Refining a minibinder against leucine-responsive regulatory protein

The target was the leucine-responsive regulatory protein, a bacterial transcription regulator. The site considered here comprised part of a helix, neighbouring strand residues and the loops beside them. Every structure and every verdict on binding came from computation rather than measurement.

The target sequence was: MDELLTILQENARTSLEDIARMLRSTPEAVAARIAEYEKNGTIRGYRALVNEDLLQQDNVTAVIEVRVQPEREGGFDRIARRISGFPEVVNMYLMSGKYDLLLFVEGKNLREVASFVSERLSTLDGVLSTGTHFMLKTYKQDGVLMDGDKVDERLQISP

The starting binder, a helical miniprotein of 86 residues, was: GDSIMIELDEIIKAAREEVLMRFNLLLNYDDREEISEVLRELKEIFEKKGVSVEEFKAFIKYFLKLMGYDKDSPVYQRVAKALKKI

This is the structural model for those sequences.
Amino acid sequence: MDELLTILQENARTSLEDIARMLRSTPEAVAARIAEYEKNGTIRGYRALVNEDLLQQDNVTAVIEVRVQPEREGGFDRIARRISGFPEVVNMYLMSGKYDLLLFVEGKNLREVASFVSERLSTLDGVLSTGTHFMLKTYKQDGVLMDGDKVDERLQISP
Amino acid sequence: GDSIMIELDEIIKAAREEVLMRFNLLLNYDDREEISEVLRELKEIFEKKGVSVEEFKAFIKYFLKLMGYDKDSPVYQRVAKALKKI
């Protein structure tokens, strides 16, 4: 992986000047490379990774296994595109094995997640079955510890 | 009955991990004795919040239907059978 992308994946708030220093480049050259990655879709966006245990949240996340009937000419793409249009779906993956799609669905409460499953997901043409598991706690996400442990080297190094 | 009289959001706020863990067990376990124990534990949580046994049973059946399990599904049948014993 390009070293610039690695730096951004570790901390997207790293300044252009710091990145340029790390890469033995200039801030202007780094900015141009980032802009090209954004333009060509290599960088799809930026998000904060939030430790929700420190927030007063009632949100419920479900991990949903979905079996779908593949279309003869399009496989899974049409149903996947349709499901990905639901704002409640925050992640979706095509899987090998006993089910076809793995969804992460977020609602403000249990009722919203359950209603999404029964009213919107399970009623779609081509959805054969669903299996729902409520997420209880996130320990680690995208390589970041989320259980409130202060193991971040930047927090421990910077007085 | 088919109606829900319960303020589910308040119960989940008070005991979120305990309730959601037990919902996961109801949906995904097939051990009948474990399901019965889970239902008793959930009943105790609901009763502490003023929910009657009849309201609790109606809610569990509504919850299963809301999750897409009809009366013919093995999940529904296992849980409904266990509910009769509490």

At each step, a script made a few substitutions in the parent sequence, meaning the best design so far, and the variant was compared with that parent. The starting binder could not be placed on the target with confidence, so there were no initial contacts to reason from.

The first step made M5E in binder helix 1, A15N in the following loop and R16K in helix 2. Against the parent sequence, this variant roughly tied on predicted affinity. It did adopt a defined position, with E5 lying against target R111 and K16 hydrogen bonding to the backbone of target N59, while N15 found no lasting partner. An acid beside an arginine is a sensible pairing, but these contacts brought no clear net gain, and the substitutions were not kept.

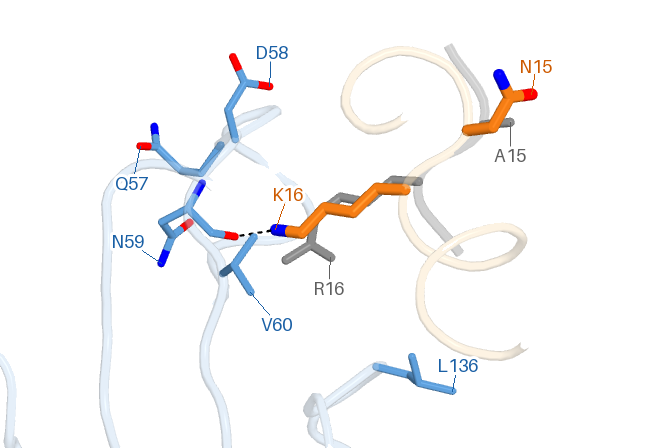
Binder substitutions R16K and A15N with target Q57, D58, N59, V60 and L136, with old side chains in gray, new ones in orange and target residues in blue. In every panel, a dashed line is a polar contact in that particular model; the text goes by what most predictions agree on, which may be fewer bonds.

The next step combined D9G in helix 1 with E17P in helix 2. The prediction flagged this variant as probably looser than the parent sequence. Neither design had a reliable placement, so contacts could not explain the result. Glycine makes a helix more flexible and proline interrupts its backbone hydrogen bonds, so a less stable fold was a possible cause. Both were discarded.

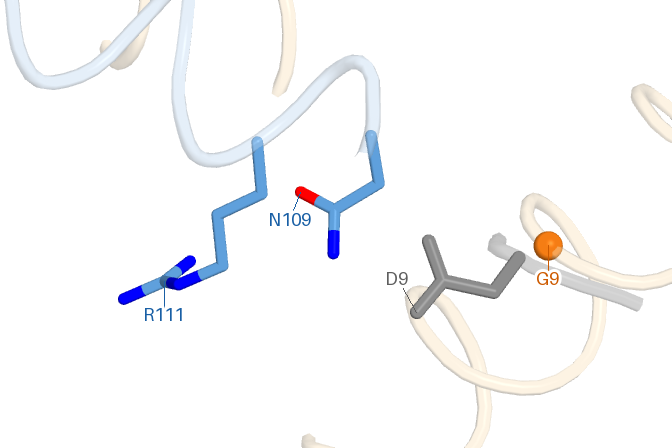
Binder substitution D9G with target N109 and R111.

With L8I in helix 1 and E17R and L27N in helix 2, the modelled association with the target seemed to deteriorate. The binding geometry remained uncertain. The set introduced a branch near the backbone, reversed a charge and made a hydrophobic position polar, and any of these might have been responsible. The parent sequence stayed.

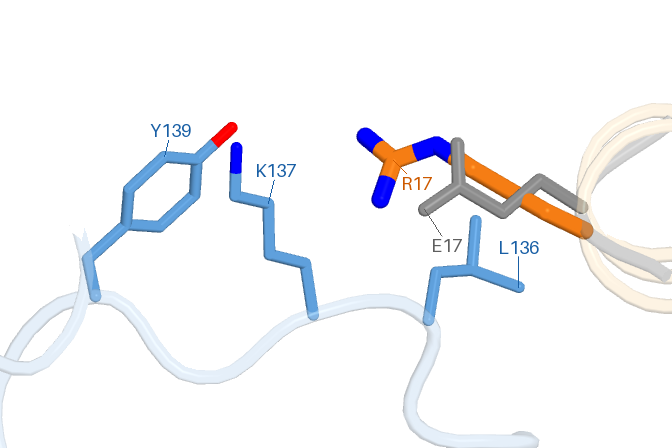
Binder substitution E17R with target L136, K137 and Y139.

The fourth step paired N24I in helix 2 with F63M in helix 4. This variant lost to the parent sequence on computed affinity. It gave up a hydrogen-bonding amide and traded a rigid aromatic ring for a flexible chain. With no trustworthy complex before or after, neither change could be singled out, and both were dropped.

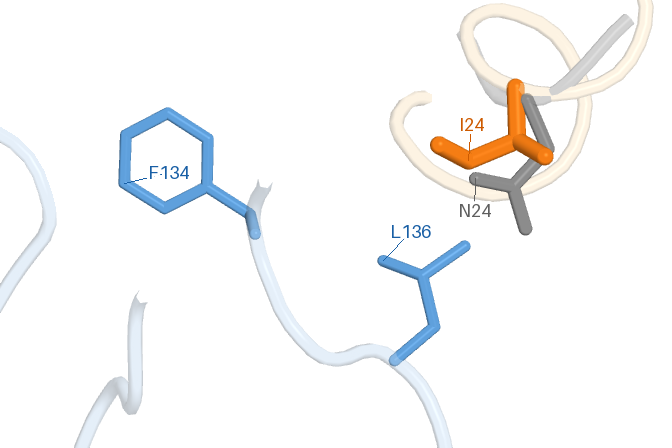
Binder substitution N24I with target F134 and L136, the old binder overlaid on the new pose.

Then came D9E in helix 1 and L66V in helix 4, a pair predicted to be probably looser than the parent sequence. Again there were no dependable contacts to consult. D9E kept the negative charge and extended it by one methylene group, while L66V shortened a hydrophobic side chain to one less suited to a helix. The pair was not carried forward.

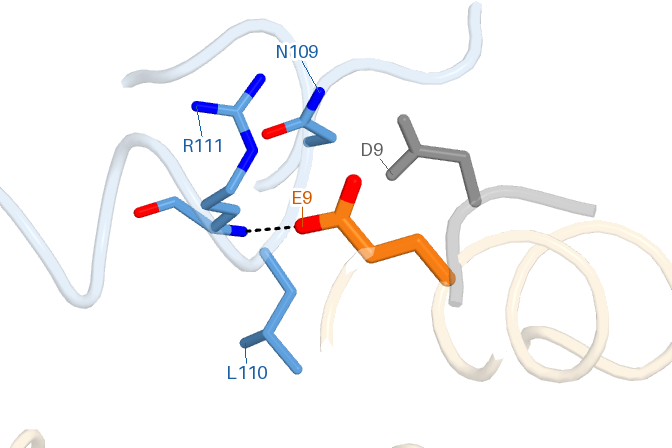
Binder substitution D9E with target N109, L110 and R111.

With L8V in helix 1 and N28R in helix 2, the computed association appeared to weaken. One substitution removed hydrophobic bulk, and the other replaced a compact amide with a long, charged side chain. The binder's position was still unresolved, which left the cause open, and the variant was set aside.

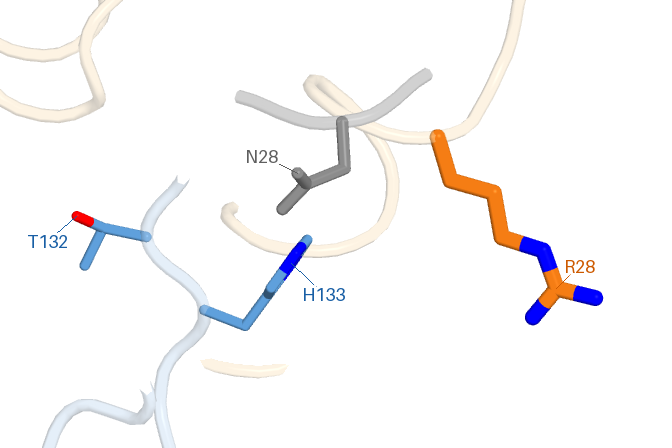
Binder substitution N28R with target T132 and H133.

The seventh step put E17G and F23Y into helix 2. Against the parent sequence, the variant lost on predicted affinity. Glycine might have loosened the helix, or the tyrosine hydroxyl might have been awkward to bury, but no credible interface was available to support either idea. The starting binder remained the parent sequence.

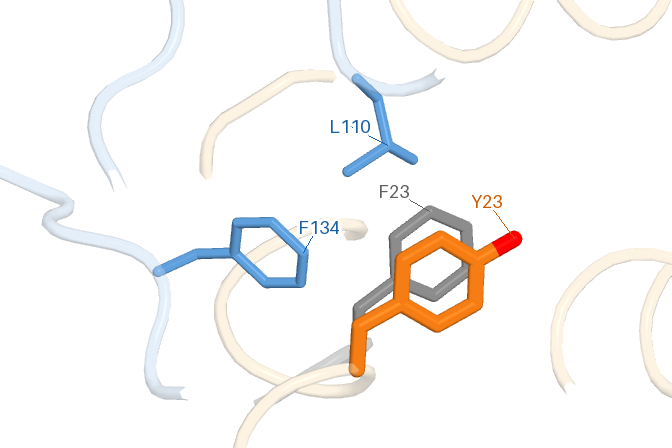
Binder substitution F23Y with target L110 and F134.

The eighth step combined D9E in helix 1 with Y29S in the loop after helix 2. The prediction flagged it as probably far tighter than the parent sequence. The previously unplaced binder now settled on the target, with E9 resting against target N109 and S29 making no persistent contact.

The longer glutamate may have reached a surface that aspartate could not, but removing the bulky tyrosine may also have helped. D9E had already appeared in a losing variant beside L66V, so it did not guarantee a gain, and neither substitution could take the credit alone. Both entered the parent sequence.

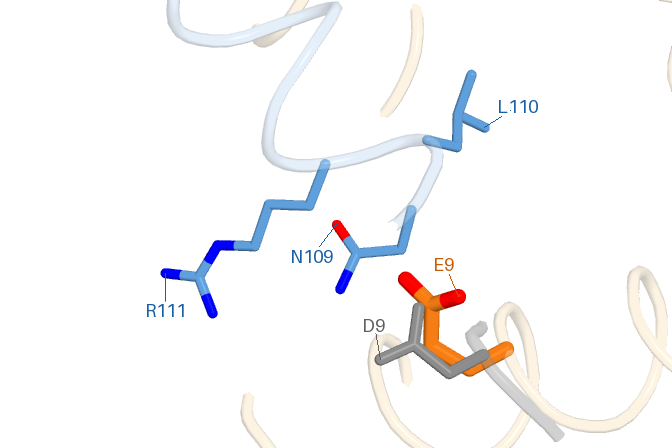
Binder substitution D9E with target N109, L110 and R111.

With E9Q in helix 1 and M21A in helix 2, the modelled association seemed to hold. Q9 only grazed target N109, where E9 had sat firmly, and A21 still met target L136 as the methionine had. This suggested that position 9 could manage with a neutral side chain of the same length, and that position 21 needed little bulk, although opposing effects might have cancelled. The parent sequence was unchanged.

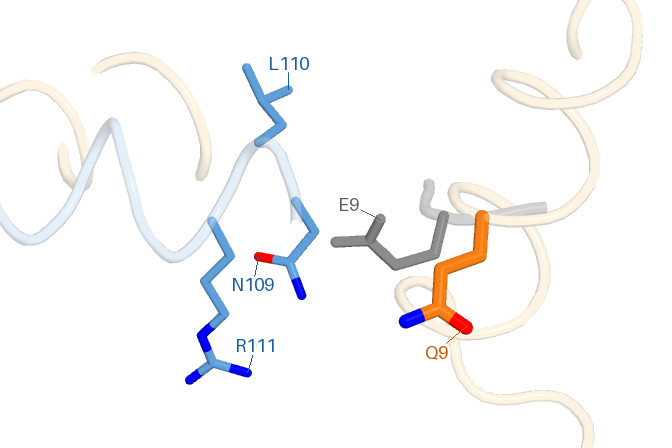
Binder substitution E9Q with target N109, L110 and R111.

The tenth step made E9N in helix 1 and L66F in helix 4. Against the parent sequence, this variant lost heavily on predicted affinity. In the parent, E9 lay against target N109, while L66 nestled against target R111 and A114 and used its backbone to hydrogen bond with target S118. The variant could no longer be placed reliably. Asparagine, like the original aspartate, may have been too short, or the phenylalanine ring may have fitted poorly against the target helix. Neither was kept.

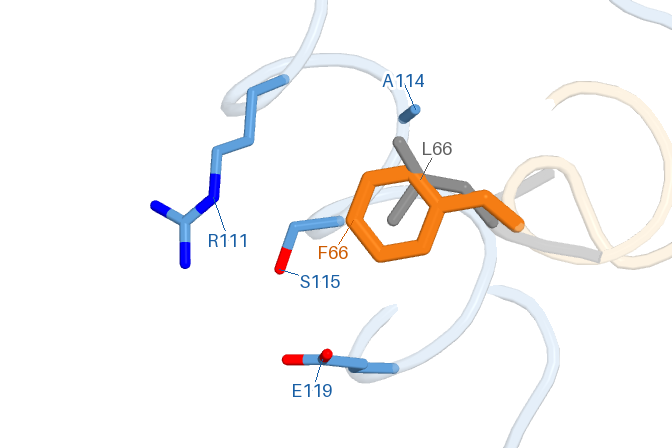
Binder substitution L66F with target R111, A114, S115 and E119.

Next were L8W in helix 1 and N24I in helix 2, computed to be probably much looser than the parent sequence. L8 had contacted target L110, and N24 had lain along target H133 and F134, hydrogen bonding to the backbone of the latter. No convincing binding mode remained. An isoleucine side chain cannot hydrogen bond to a strand, and N24I had now featured in two losing variants. Tryptophan could equally have crowded target L110, however, and both substitutions were discarded.

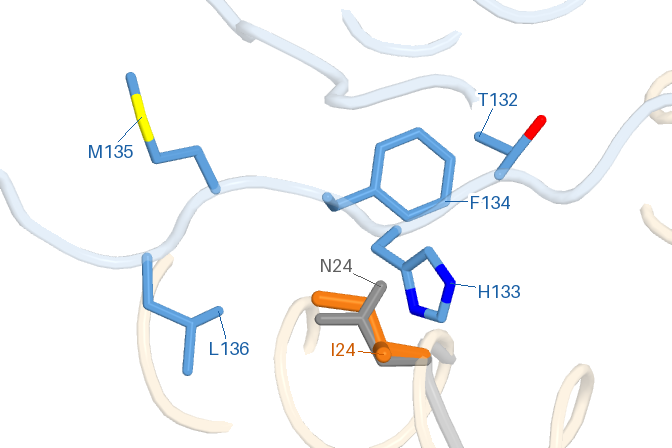
Binder substitution N24I with target T132, H133, F134, M135 and L136, the variant overlaid on the earlier design's pose.

With L20I in helix 2 and L66F in helix 4, the predicted association seemed to deteriorate sharply. L20 had leaned on target F134, and L66 on target R111 and A114, but the variant's placement became uncertain. A second large loss involving L66F strengthened the suspicion that a ring did not suit that position. Still, isoleucine branches closer to the backbone than leucine and could have spoiled the fit at position 20. The parent sequence stayed.

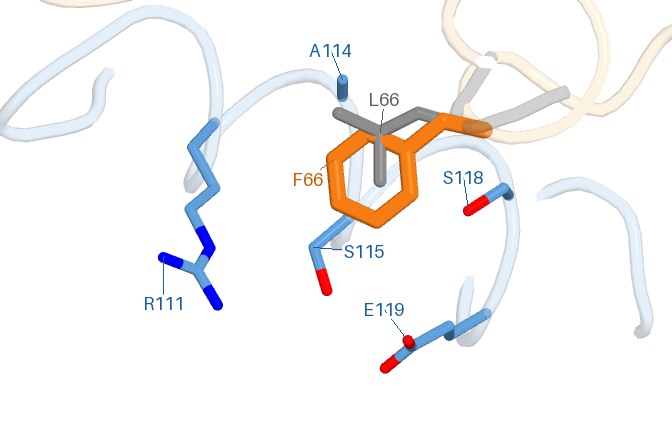
Binder substitution L66F with target R111, A114, S115, S118 and E119.

The thirteenth step paired M5E in helix 1 with K49H in helix 3. This variant beat the parent sequence on predicted affinity. M5 had simply rested against target R111, whereas E5 kept that contact and added a salt bridge to it. Binder E9 also gained a contact with target L110, while position 49 had no steady partner as lysine or histidine.

The new charge pair was the most plausible explanation, although M5E was not tested alone. It had also been part of the tie in the first step, so any benefit apparently depended on the surrounding sequence. Both substitutions were carried forward.

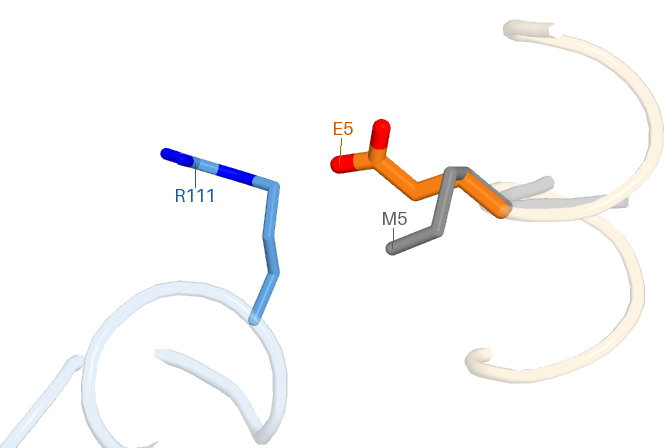
Binder substitution M5E with target R111.

The following step placed R16M and L27I in helix 2, and the prediction marked the variant as probably far looser than the parent sequence. R16 had hydrogen bonded to the backbone of target N59 and L136, linking two separate loops. M16 merely lay against target D58. L27 had brushed target T132 and F134, and I27 sat more fully on T132. Since methionine lacks the hydrogen bond donors of arginine, the broken link was the likelier cause. The pair was rejected.

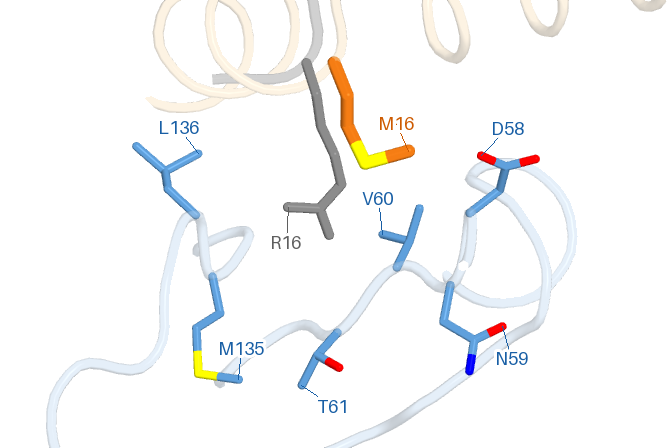
Binder substitution R16M with target D58, N59, V60, T61, M135 and L136.

With E10K in helix 1 and M21R and L25I in helix 2, the modelled association seemed to improve. R21 lay against target L136 as M21 had, presumably using the hydrocarbon part of its side chain. Positions 10 and 25 made no sustained target contact before or after. The contacts therefore did not explain the gain, though the shift toward positive charge might have contributed. All three joined the parent sequence.

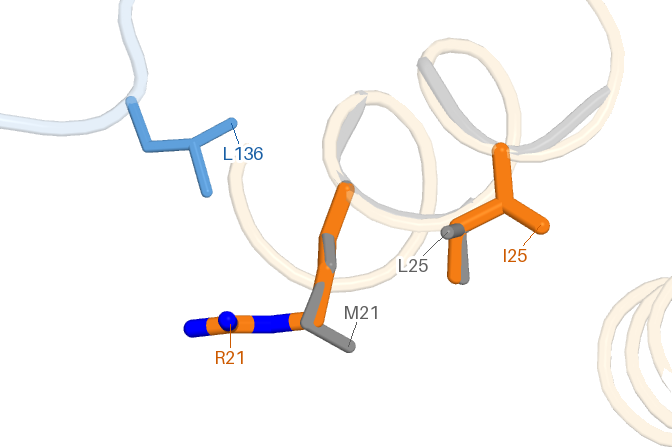
Binder substitutions M21R and L25I with target L136.

The sixteenth step made I12V in helix 1 and L20F in helix 2. Against the parent sequence, the variant won on computed affinity. L20 had met only target F134, whereas F20 reached both F134 and V60. The smaller V12 kept just a slight touch on target L110, which I12 had pressed against. Binder L8 picked up contact with L110, as seen in an earlier parent, while binder F23 lost it. The ring probably covered the hydrophobic patch more fully, perhaps helped by the room that valine left. Both substitutions were kept.

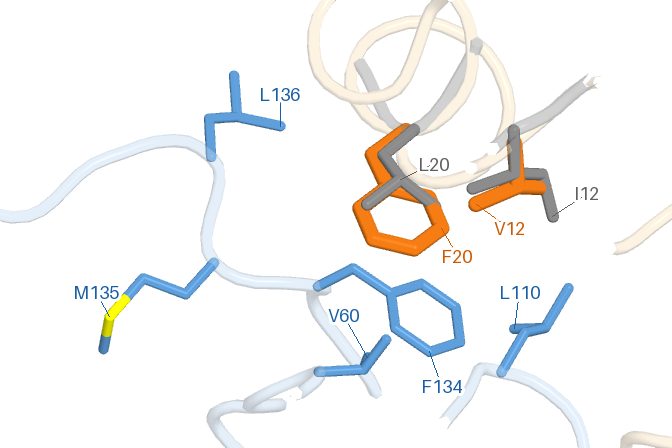
Binder substitutions L20F and I12V with target V60, L110, F134, M135 and L136.

That variant was the best design overall, with a confidently modelled interface and a predicted affinity far better than that of the start. It carried M5E, D9E, E10K, I12V, L20F, M21R, L25I, Y29S and K49H.

Its sequence was: GDSIEIELEKIVKAAREEVFRRFNILLNSDDREEISEVLRELKEIFEKHGVSVEEFKAFIKYFLKLMGYDKDSPVYQRVAKALKKI

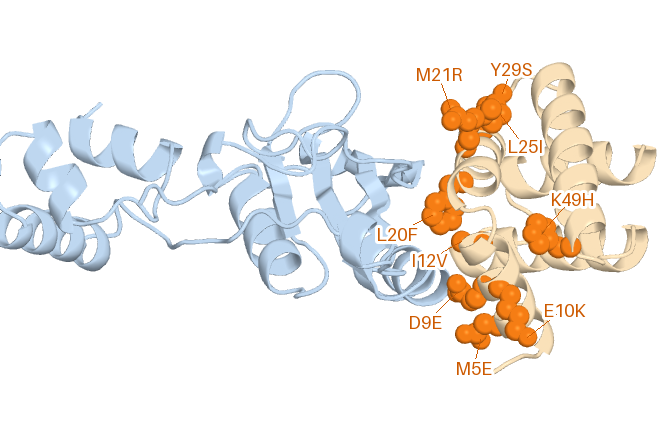
The whole final complex, with the target in pale blue, the binder in pale orange and the side chains that differ from the start as orange spheres.

Taken together, the predictions favored a hydrophobic centre assembled from three binder helices. An aromatic residue at position 20 covered target V60 and F134, L8 met target L110, and F63 spanned target L110 and F134. M67 lay against target A114, T132 and F134, and a leucine at position 66 fitted against target R111 and A114. Binder E17 and R21 both contacted target L136, with position 21 appearing tolerant of quite different side chains.

Around that centre, the favored design matched the target's charges and bonded to its backbone. Binder E5 formed a salt bridge with target R111, and binder K13 formed one with target D58. E9 hydrogen bonded to the backbone of target L110 and R111, and its length appeared to matter more than its charge. R16 supplied donors to the backbone of target D58 and N59. The small amides N24 and N28 bonded to the target strand backbone at F134 and T132 respectively, with N28 also bonding to target H133.

The predictions disfavored variants that removed the hydrogen-bonding side chain at binder position 16 or 24, replaced the leucine at 8 or 66, shortened residue 9, or put glycine or proline into the first two helices. Each of those changes came with others, so they are best treated as likely hazards whose individual effects remained untested.